# Variants of a nanobody against aspartate 1-decarboxylase

The target was aspartate 1-decarboxylase: MILNMLKGKIHRATVTQADLNYMGSITIDKTLIDAAGILENEKVQIVDNNNGARLETYVIPGKRDSGIICLNGAAARLVQPGDEIIIIAYAQIIESEAKTYKPKVVFVNDDNTIKEITNYEFNE

The starting nanobody, numbered sequentially along its chain, was: QVQLQESGGGLVQPGGSLRLSCAASGFTFSDYAMSWVRQAPGEGREWVSYIDRNGRFTYYADSVKGRFTIARDNVKNTLYLLMDSLKSDDTAVYYCARTRKGAKGVYRLSHLDVWGQGTQVTVSS

Folding the sequences together gives this model.
């Protein structure tokens, strides 16, 4: 059995830009995606805590330690700069491996610098 | 004493400009993100603009985008709001406010822990 498991998460980050004139994607500070185990061109789910929007797009790495999180193209119509979002990556994992699989959960400060990295959801 | 003191308000004609200042004292100003919030007569409070602690990221309400500019001077412990192309709809009391450390949310008024007393801006035709 193959399960869809949480692979990585960037929790409650701030959207810094929304740009209708670029190709559809999300540009994310490379330090954040490396910490979350998320790759260039990987599909992610975005949940916007301010308006309830949910969307899927692919990742473009942004400059390291820039704090940039920019939604590009059509995704930019669903969010605005200053919104709080959750960025979620899932992986398909064989059930026997899923039992020991540890996701990377990245918590960020208000400037999108890393606050904490854990292997599980908070509330533990 | 943690304090925020606004100044620079006044009466101005439509299309005019004003510069608001907010002097901060009693805390390490450069540790905090700051916001401007306004309240028109008979209305609730409306978030206007936000600037992060080092001035790298600024955010604006749609109603003021392209007309207002937030800035800060961490040496003088002063927050600014440069208001251009003023409209009658901009008539309000303008408040300087500090974001609580660790709070998340650019336009969440509940995360503002220190408020100034406000300065009146009146735009009359």
């Amino acid at each position: 059995m193959i399960l869809n498991m949480l692979k990585g998460k960037i929790h409650r980050a701030t959207v810094t830009q929304a740009d209708l004139n670029y190709m559809g994607s999300i540009t994310i500070d490379k330090t954040l995606i490396d910490a979350a185990g998320i790759l260039e061109n990987e599909k992610v789910q975005i949940v916007d805590n301010n308006n309830g929007a949910r969307l899927e797009t692919y990742v473009i790495p942004g400059k390291r330690d820039s704090g940039i999180i920019c939604l590009n193209g059509a995704a930019a119509r669903l969010v605005q700069p200053g919104d709080e979002i959750i960025i979620i990556a899932y992986a398909q994992i064989i059930e026997s491996e899923a039992k020991t699989y540890k996701p990377k959960v990245v918590f960020v400060n208000d400037d999108n610098t890393i606050k904490e990295i854990t292997n599980y959801e908070f509330n533990e | 004493q943690v304090q925020l003191q606004e100044s620079g308000g006044g009466l101005v004609q439509p299309g005019g400009s004003l510069r608001l200042s907010c002097a901060a004292s009693g805390f390490t100003f450069s540790d905090y993100a700051m916001s401007w919030v306004r309240q028109a007569p008979g209305e609730g409070r409306e978030w206007v603009s936000y600037i992060d602690r080092n001035g790298r990221f600024t955010y604006y309400a749609d109603s003021v985008k392209g007309r207002f500019t937030i800035a800060r001077d961490n040496v003088k412990n002063t927050l600014y709001l440069l208001m251009d192309s003023l409209k009658s709809d901009d008539t309000a009391v303008y408040y300087c406010a500090r974001t609580r450390k660790g709070a998340k949310g650019v336009y969440r008024l509940s995360h503002l822990d220190v408020w100034g007393q406000g300065t009146q801006v009146t735009v009359s035709s």

Nothing was measured in the laboratory; every structure and every outcome was a computational prediction.

## Aspartate 52 to leucine

Swapping the binder's aspartate 52 to leucine was predicted to strengthen the interface. Asp52 had made no steady contact with the target, whereas Leu52 rested against target Asp110 and Asp111. The swap probably helped both by adding packing and by removing a negative charge near two others. This mutant became the working design.

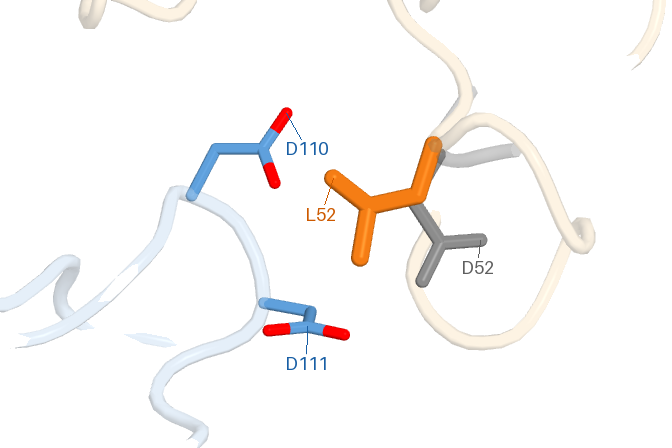
Aspartate 52 to leucine, with the old side chain in gray, the new one in orange, and target Asp110 and Asp111 in blue. Here and below, any dashes link polar atoms that lie close in one sampled model; the text counts only contacts that most of the models share.

## Lysine 104 to aspartate

In the lysine 104 to aspartate mutant, the binder's predicted hold was far weaker. Lys104 had hydrogen-bonded to the backbone of target Arg12 and Val108, and without it the binder could not be placed with confidence. Aspartate is shorter and cannot donate such bonds, which may explain the loss. Lys104 was kept.

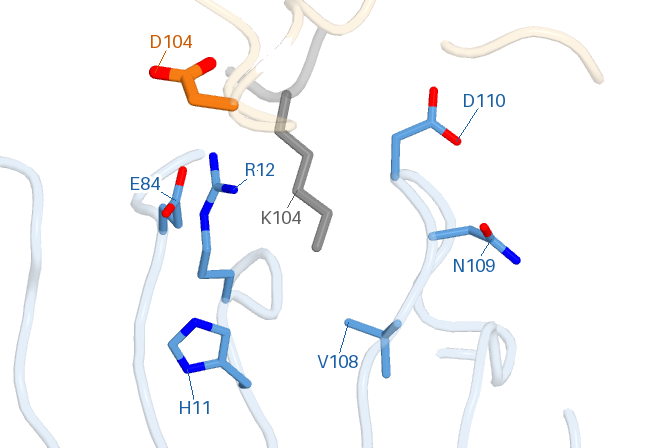
Lysine 104 to aspartate, laid onto the earlier design's pose, near target Arg12, Val108 and Asn109.

## Arginine 53 to threonine

With arginine 53 changed to threonine, the binder was predicted to underperform the working design. Arg53 had formed salt bridges with target Asp110 and Asp111, while Thr53 only grazed Asp110. A short, neutral side chain seemed a poor substitute beside this acidic loop, and the swap was dropped.

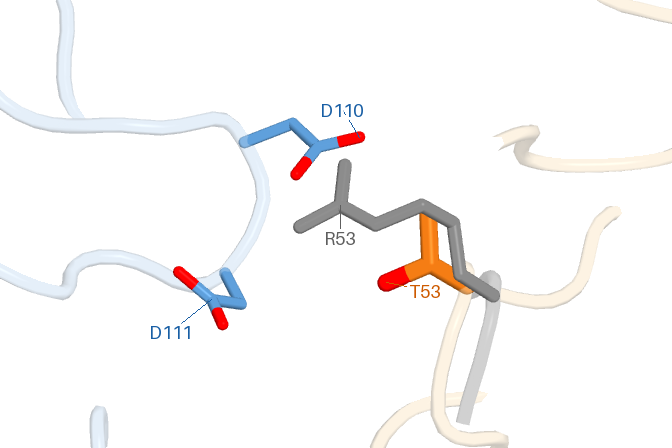
Arginine 53 to threonine, beside target Asp110 and Asp111.

## Arginine 56 to asparagine

Changing arginine 56 to asparagine yielded a binder predicted to grip far less firmly than the working design. Arg56 had hydrogen-bonded to the backbone of target Asp65 and lain against Ser66; the mutant had no reliable placement. Asparagine can also donate hydrogen bonds, but perhaps lacked the reach or the charge. Arg56 stayed.

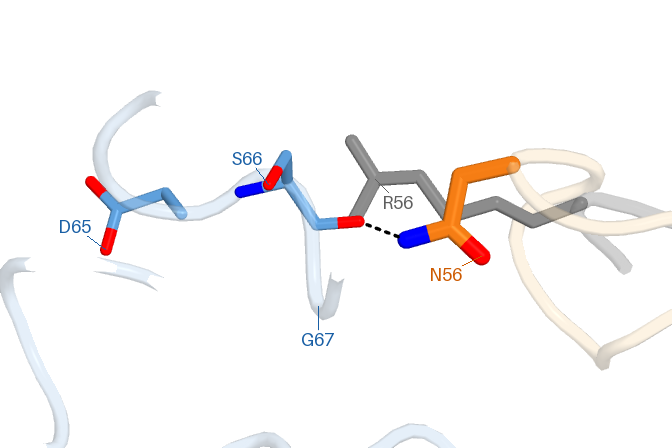
Arginine 56 to asparagine, with target Asp65, Ser66 and Gly67.

## Alanine 33 to asparagine

Once alanine 33 was swapped to asparagine, binding was expected to increase. Ala33, in CDR1, had no consistent partner on the target, but Asn33 formed a hydrogen bond to target Asp110. Its small amide apparently supplied a donor at a suitable distance from the carboxylate. The swap joined Leu52 in the working design.

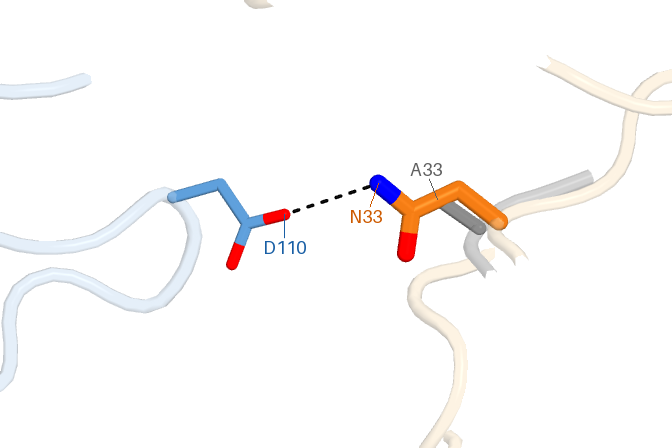
Alanine 33 to asparagine, beside target Asp110.

## Phenylalanine 57 to valine

Under the swap of phenylalanine 57 to valine, the modelled interface became far weaker. Phe57 had packed against target Thr16 and Gly67, and the mutant's position on the target was uncertain. Glycine leaves its backbone open to a flat ring, a surface that the smaller, branched valine probably could not cover. Phe57 was retained.

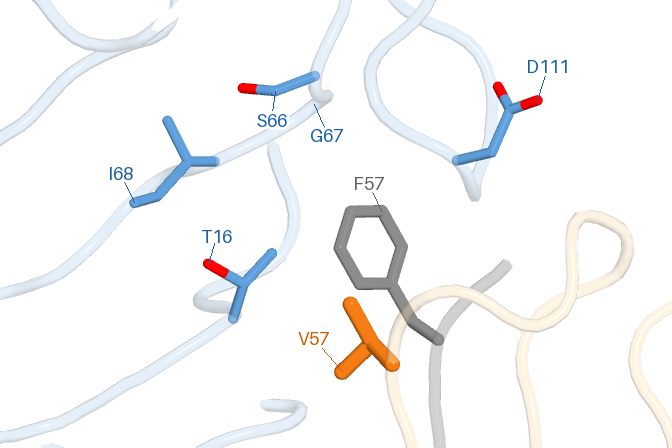
Phenylalanine 57 to valine, near target Thr16, Gly67 and Asp111.

## Tyrosine 59 to methionine

The prediction for tyrosine 59 to methionine was a greatly weakened interface. Tyr59 had lain across target Thr14, Pro81 and Gly82, and no dependable arrangement emerged without it. Aromatic rings stack well on proline, so a flexible methionine may have offered hydrophobicity without the necessary shape. The mutant was set aside.

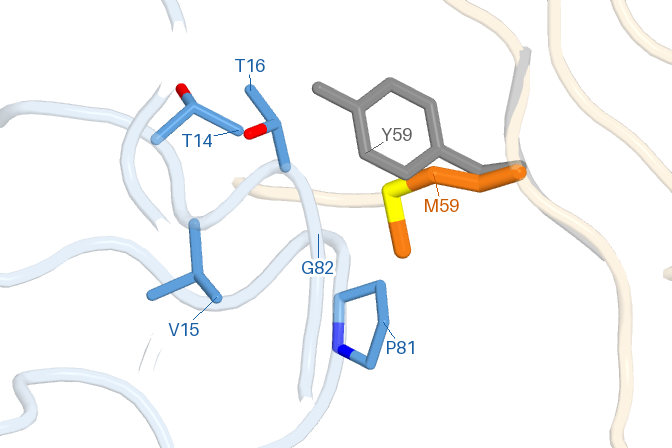
Tyrosine 59 to methionine, laid onto the earlier design's pose, with target Thr14, Pro81 and Gly82.

## Tyrosine 107 to proline

In the tyrosine 107 to proline mutant, the computed hold on the target was weaker. Tyr107 had hydrogen-bonded to target Asn50, Gln80 and Asp83, whereas Pro107 made no lasting contact. The binder's Val106 gained a hydrogen bond from its backbone to that of target Gly82, but this apparently did not compensate. Tyr107 was kept.

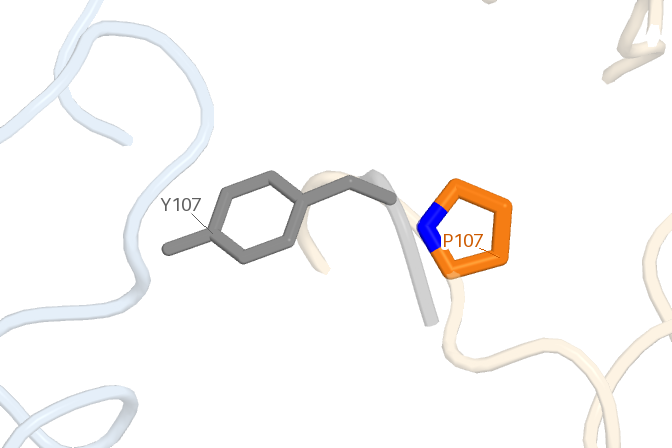
Tyrosine 107 to proline, with the old binder laid onto the new pose and no target residue close enough to be drawn.

## Leucine 52 to threonine

With leucine 52 swapped to threonine, predicted binding fell short of the working design. Thr52 lost the packing against target Asp110 and Asp111, although the binder's Arg53 picked up a salt bridge to Asp111. Since threonine is also uncharged, leucine's advantage probably involved its nonpolar bulk as well as its neutrality. Leu52 remained.

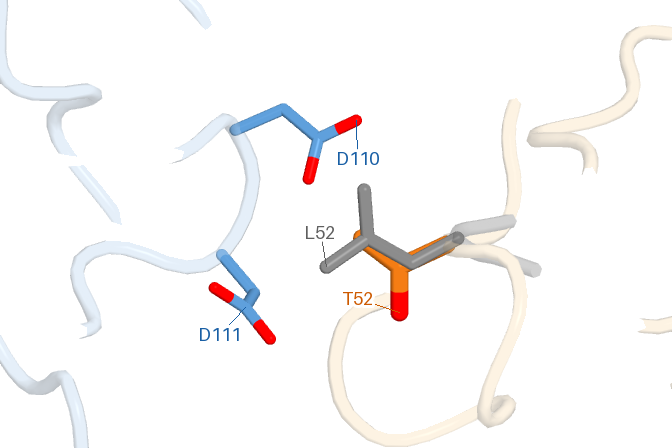
Leucine 52 to threonine, beside target Asp110 and Asp111.

## Lysine 104 to serine

Swapping lysine 104 to serine gave a binder expected to grip far less firmly. The bonds to the backbone of target Arg12 and Val108 disappeared, and the binder shifted, leaving Ser104 just brushing target Ala76 and Val79. Binder Leu52 and Arg53 also lost target Asp110, and binder Tyr59 lost target Thr14. Lys104 thus appeared to help position the whole nanobody, and it was retained.

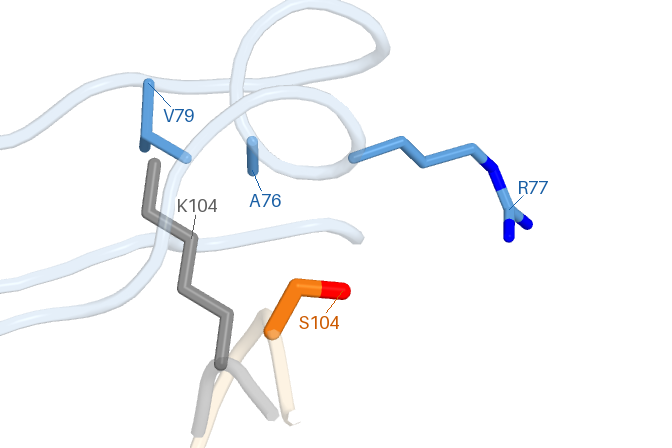
Lysine 104 to serine, with the old binder laid onto the new pose, near target Ala76, Arg77 and Val79.

## Asparagine 33 to phenylalanine

Once asparagine 33 was changed to phenylalanine, binding was expected to drop sharply. Asn33 had hydrogen-bonded to target Asp110; the mutant complex could not be modelled with confidence. Phenylalanine has no side-chain donor, and because the binder had docked with alanine here, crowding by the ring may also have contributed. The swap was discarded.

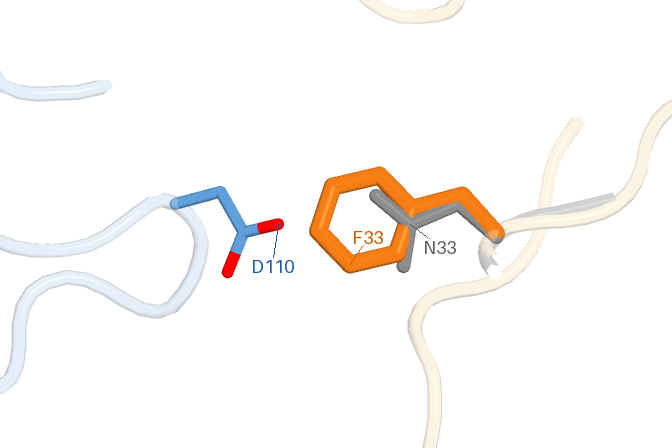
Asparagine 33 to phenylalanine, laid onto the earlier design's pose, beside target Asp110.

## Arginine 56 to tyrosine

Under the swap of arginine 56 to tyrosine, the predicted interface became much weaker. Arg56 had bonded to the backbone of target Asp65 and Ser66, and the mutant lacked a well-defined binding position. Size alone seemed insufficient, as a rigid ring with one hydroxyl cannot reproduce arginine's charged array of donors. Arg56 was kept.

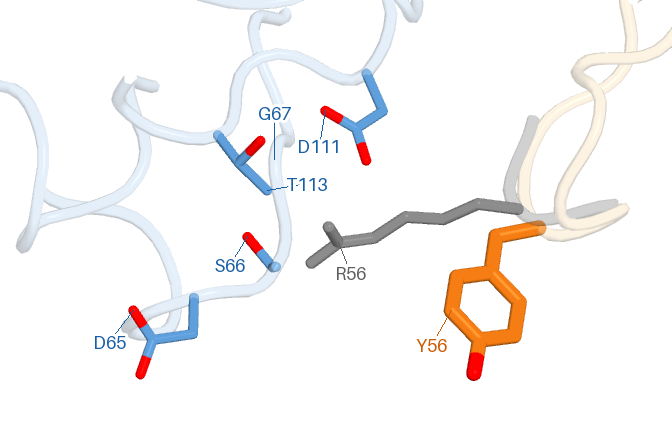
Arginine 56 to tyrosine, laid onto the earlier design's pose, with target Asp65, Ser66 and Asp111.

## Lysine 104 to glutamate

Modelling indicated that changing lysine 104 to glutamate greatly weakened the interface. The binder adopted a different pose, in which Glu104 lay against target Leu20 and the bonds to the backbone of target Arg12 and Val108 were absent. Glutamate is longer than aspartate or serine, so the shared deficit was plausibly the lack of a long-reaching, positive donor. The working design was unchanged.

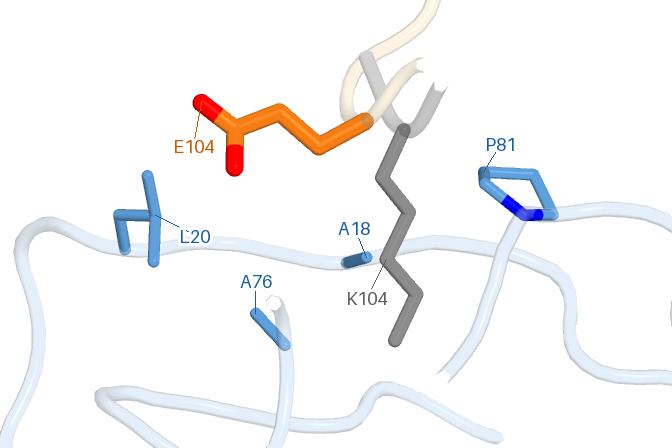
Lysine 104 to glutamate, with the old binder laid onto the new pose, near target Ala18, Leu20, Ala76 and Pro81.

## Phenylalanine 57 to proline

In the phenylalanine 57 to proline mutant, the modelled hold was far weaker. Without the ring that had covered target Thr16 and Gly67, the binder again had no trustworthy placement. Proline may have strained the backbone, but the similar result with valine pointed to the missing aromatic surface. Phe57 stayed.

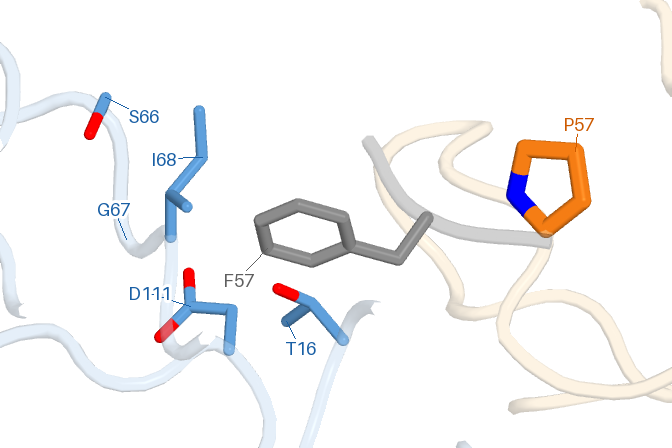
Phenylalanine 57 to proline, laid onto the earlier design's pose, near target Thr16, Gly67 and Asp111.

## Lysine 104 to arginine

With lysine 104 swapped to arginine, the binder was predicted to outperform the working design. Arg104 kept the hydrogen bonds to the backbone of target Arg12 and Val108 and also packed against Arg12, Asn109 and Asp110. Its broad guanidinium group apparently gained enough to offset the like charge of target Arg12 nearby.

Elsewhere, binder Asn54 gained a hydrogen bond to target Asp111. Binder Arg56 bonded to the backbone of that same aspartate and packed against it in place of target Ser66. Arg104 was carried forward with Asn33 and Leu52.

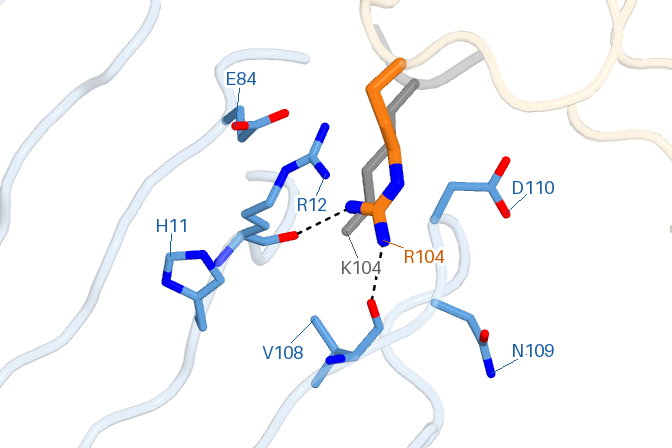
Lysine 104 to arginine, among target Arg12, Val108, Asn109 and Asp110.

## Arginine 56 to glutamate

Changing arginine 56 to glutamate produced a binder with a far looser predicted grip. Arg56 had been bonding to the backbone of target Asp65, Ser66 and Asp111, and no convincing complex was obtained for the mutant. Glutamate removed the donors and probably added repulsion from the two aspartates. The swap was not adopted.

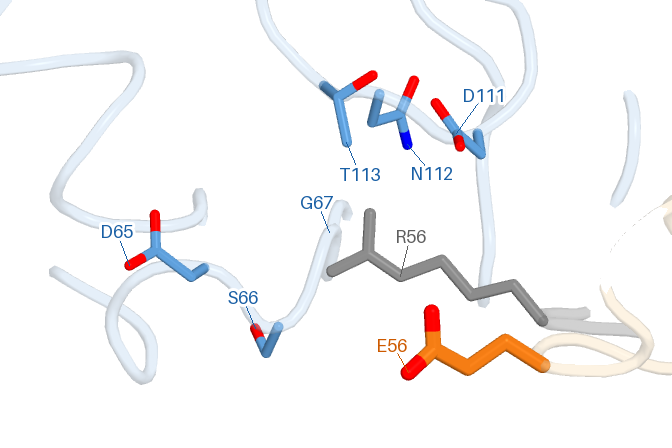
Arginine 56 to glutamate, with target Asp65, Ser66 and Asp111.

## Tyrosine 107 to alanine

Once tyrosine 107 was changed to alanine, binding was expected to decrease. Ala107 had no steady contact to replace the hydrogen bonds to target Asn50, Gln80 and Asp83. Alanine lacks proline's backbone constraints, so the loss in both mutants most likely came from removing the tyrosine side chain. Tyr107 remained.

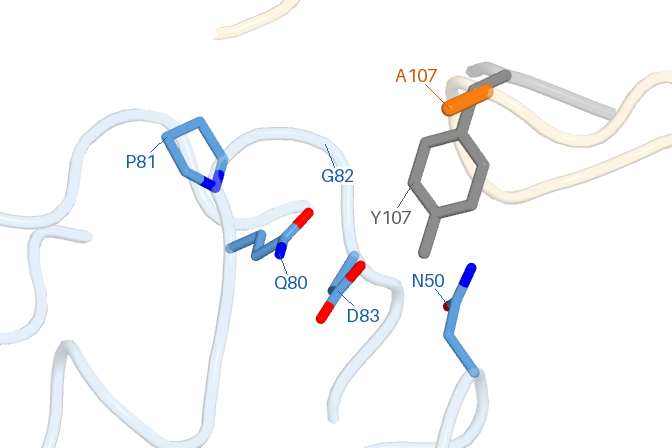
Tyrosine 107 to alanine, near target Asn50, Gln80 and Asp83.

## Asparagine 54 to histidine

Under the swap of asparagine 54 to histidine, the computed interface became weaker. His54 kept the hydrogen bond to target Asp111 and also packed against it. Within the binder, Arg53 gained a salt bridge to that aspartate, while Arg56 and Phe57 stopped packing against it. These mixed changes did not clearly explain the result. Asn54 was retained.

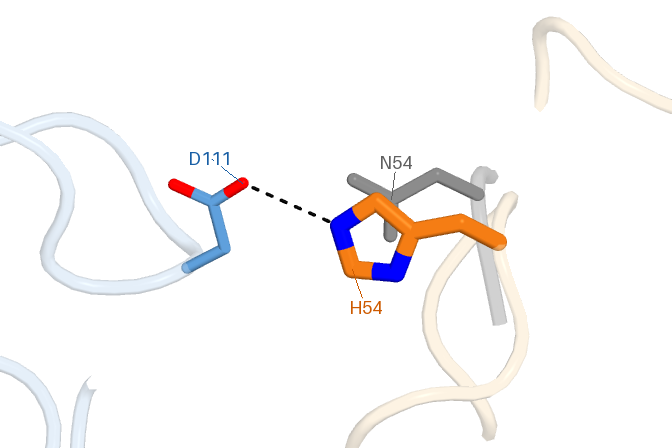
Asparagine 54 to histidine, beside target Asp111.

## The final design

The best design of the series was: QVQLQESGGGLVQPGGSLRLSCAASGFTFSDYNMSWVRQAPGEGREWVSYILRNGRFTYYADSVKGRFTIARDNVKNTLYLLMDSLKSDDTAVYYCARTRKGARGVYRLSHLDVWGQGTQVTVSS

It combined alanine 33 to asparagine, aspartate 52 to leucine and lysine 104 to arginine. Its predicted binding was far better than that of the starting nanobody, and its interface was modelled with confidence.

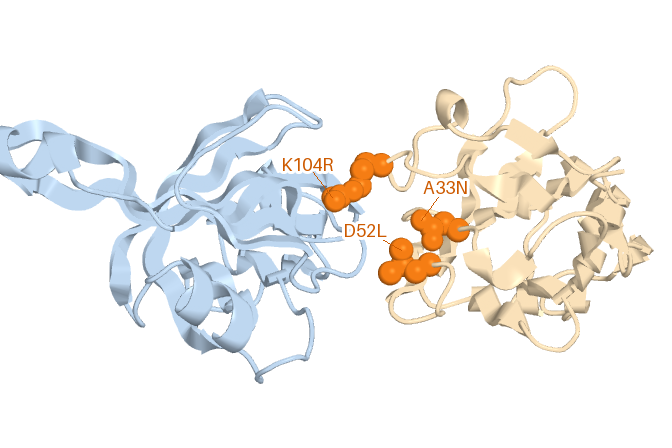
The whole final complex, with the target in pale blue, the binder in pale orange and the side chains that differ from the start as orange spheres.

## What the predictions favored

The predictions favored long, positively charged hydrogen-bond donors at binder positions 56 and 104, both directed at the target's backbone. Arginine was the best residue tried at each, with lysine second at 104.

Aromatic side chains were preferred at three binder positions. Phe57 covered target Thr16, Gly67 and Asp111; Tyr59 covered target Thr14, Pro81 and Gly82; and Tyr107 hydrogen-bonded to target Asn50, Gln80 and Asp83. Replacing Phe57 or Tyr59 carried a larger predicted cost than replacing Tyr107.

Around the target's acidic Asp110 and Asp111, the predictions favored leucine for packing at binder position 52 and small amides for hydrogen bonding at 33 and 54. Arginine was preferred to threonine at 53, although its salt bridges were not among the contacts of the final model.

The binder swaps to avoid, on these predictions, were acidic residues at 52, 56 or 104; serine at 104; asparagine or tyrosine at 56; threonine at 52 or 53; rings in place of the amides at 33 and 54; and loss of the aromatic side chain at 57, 59 or 107.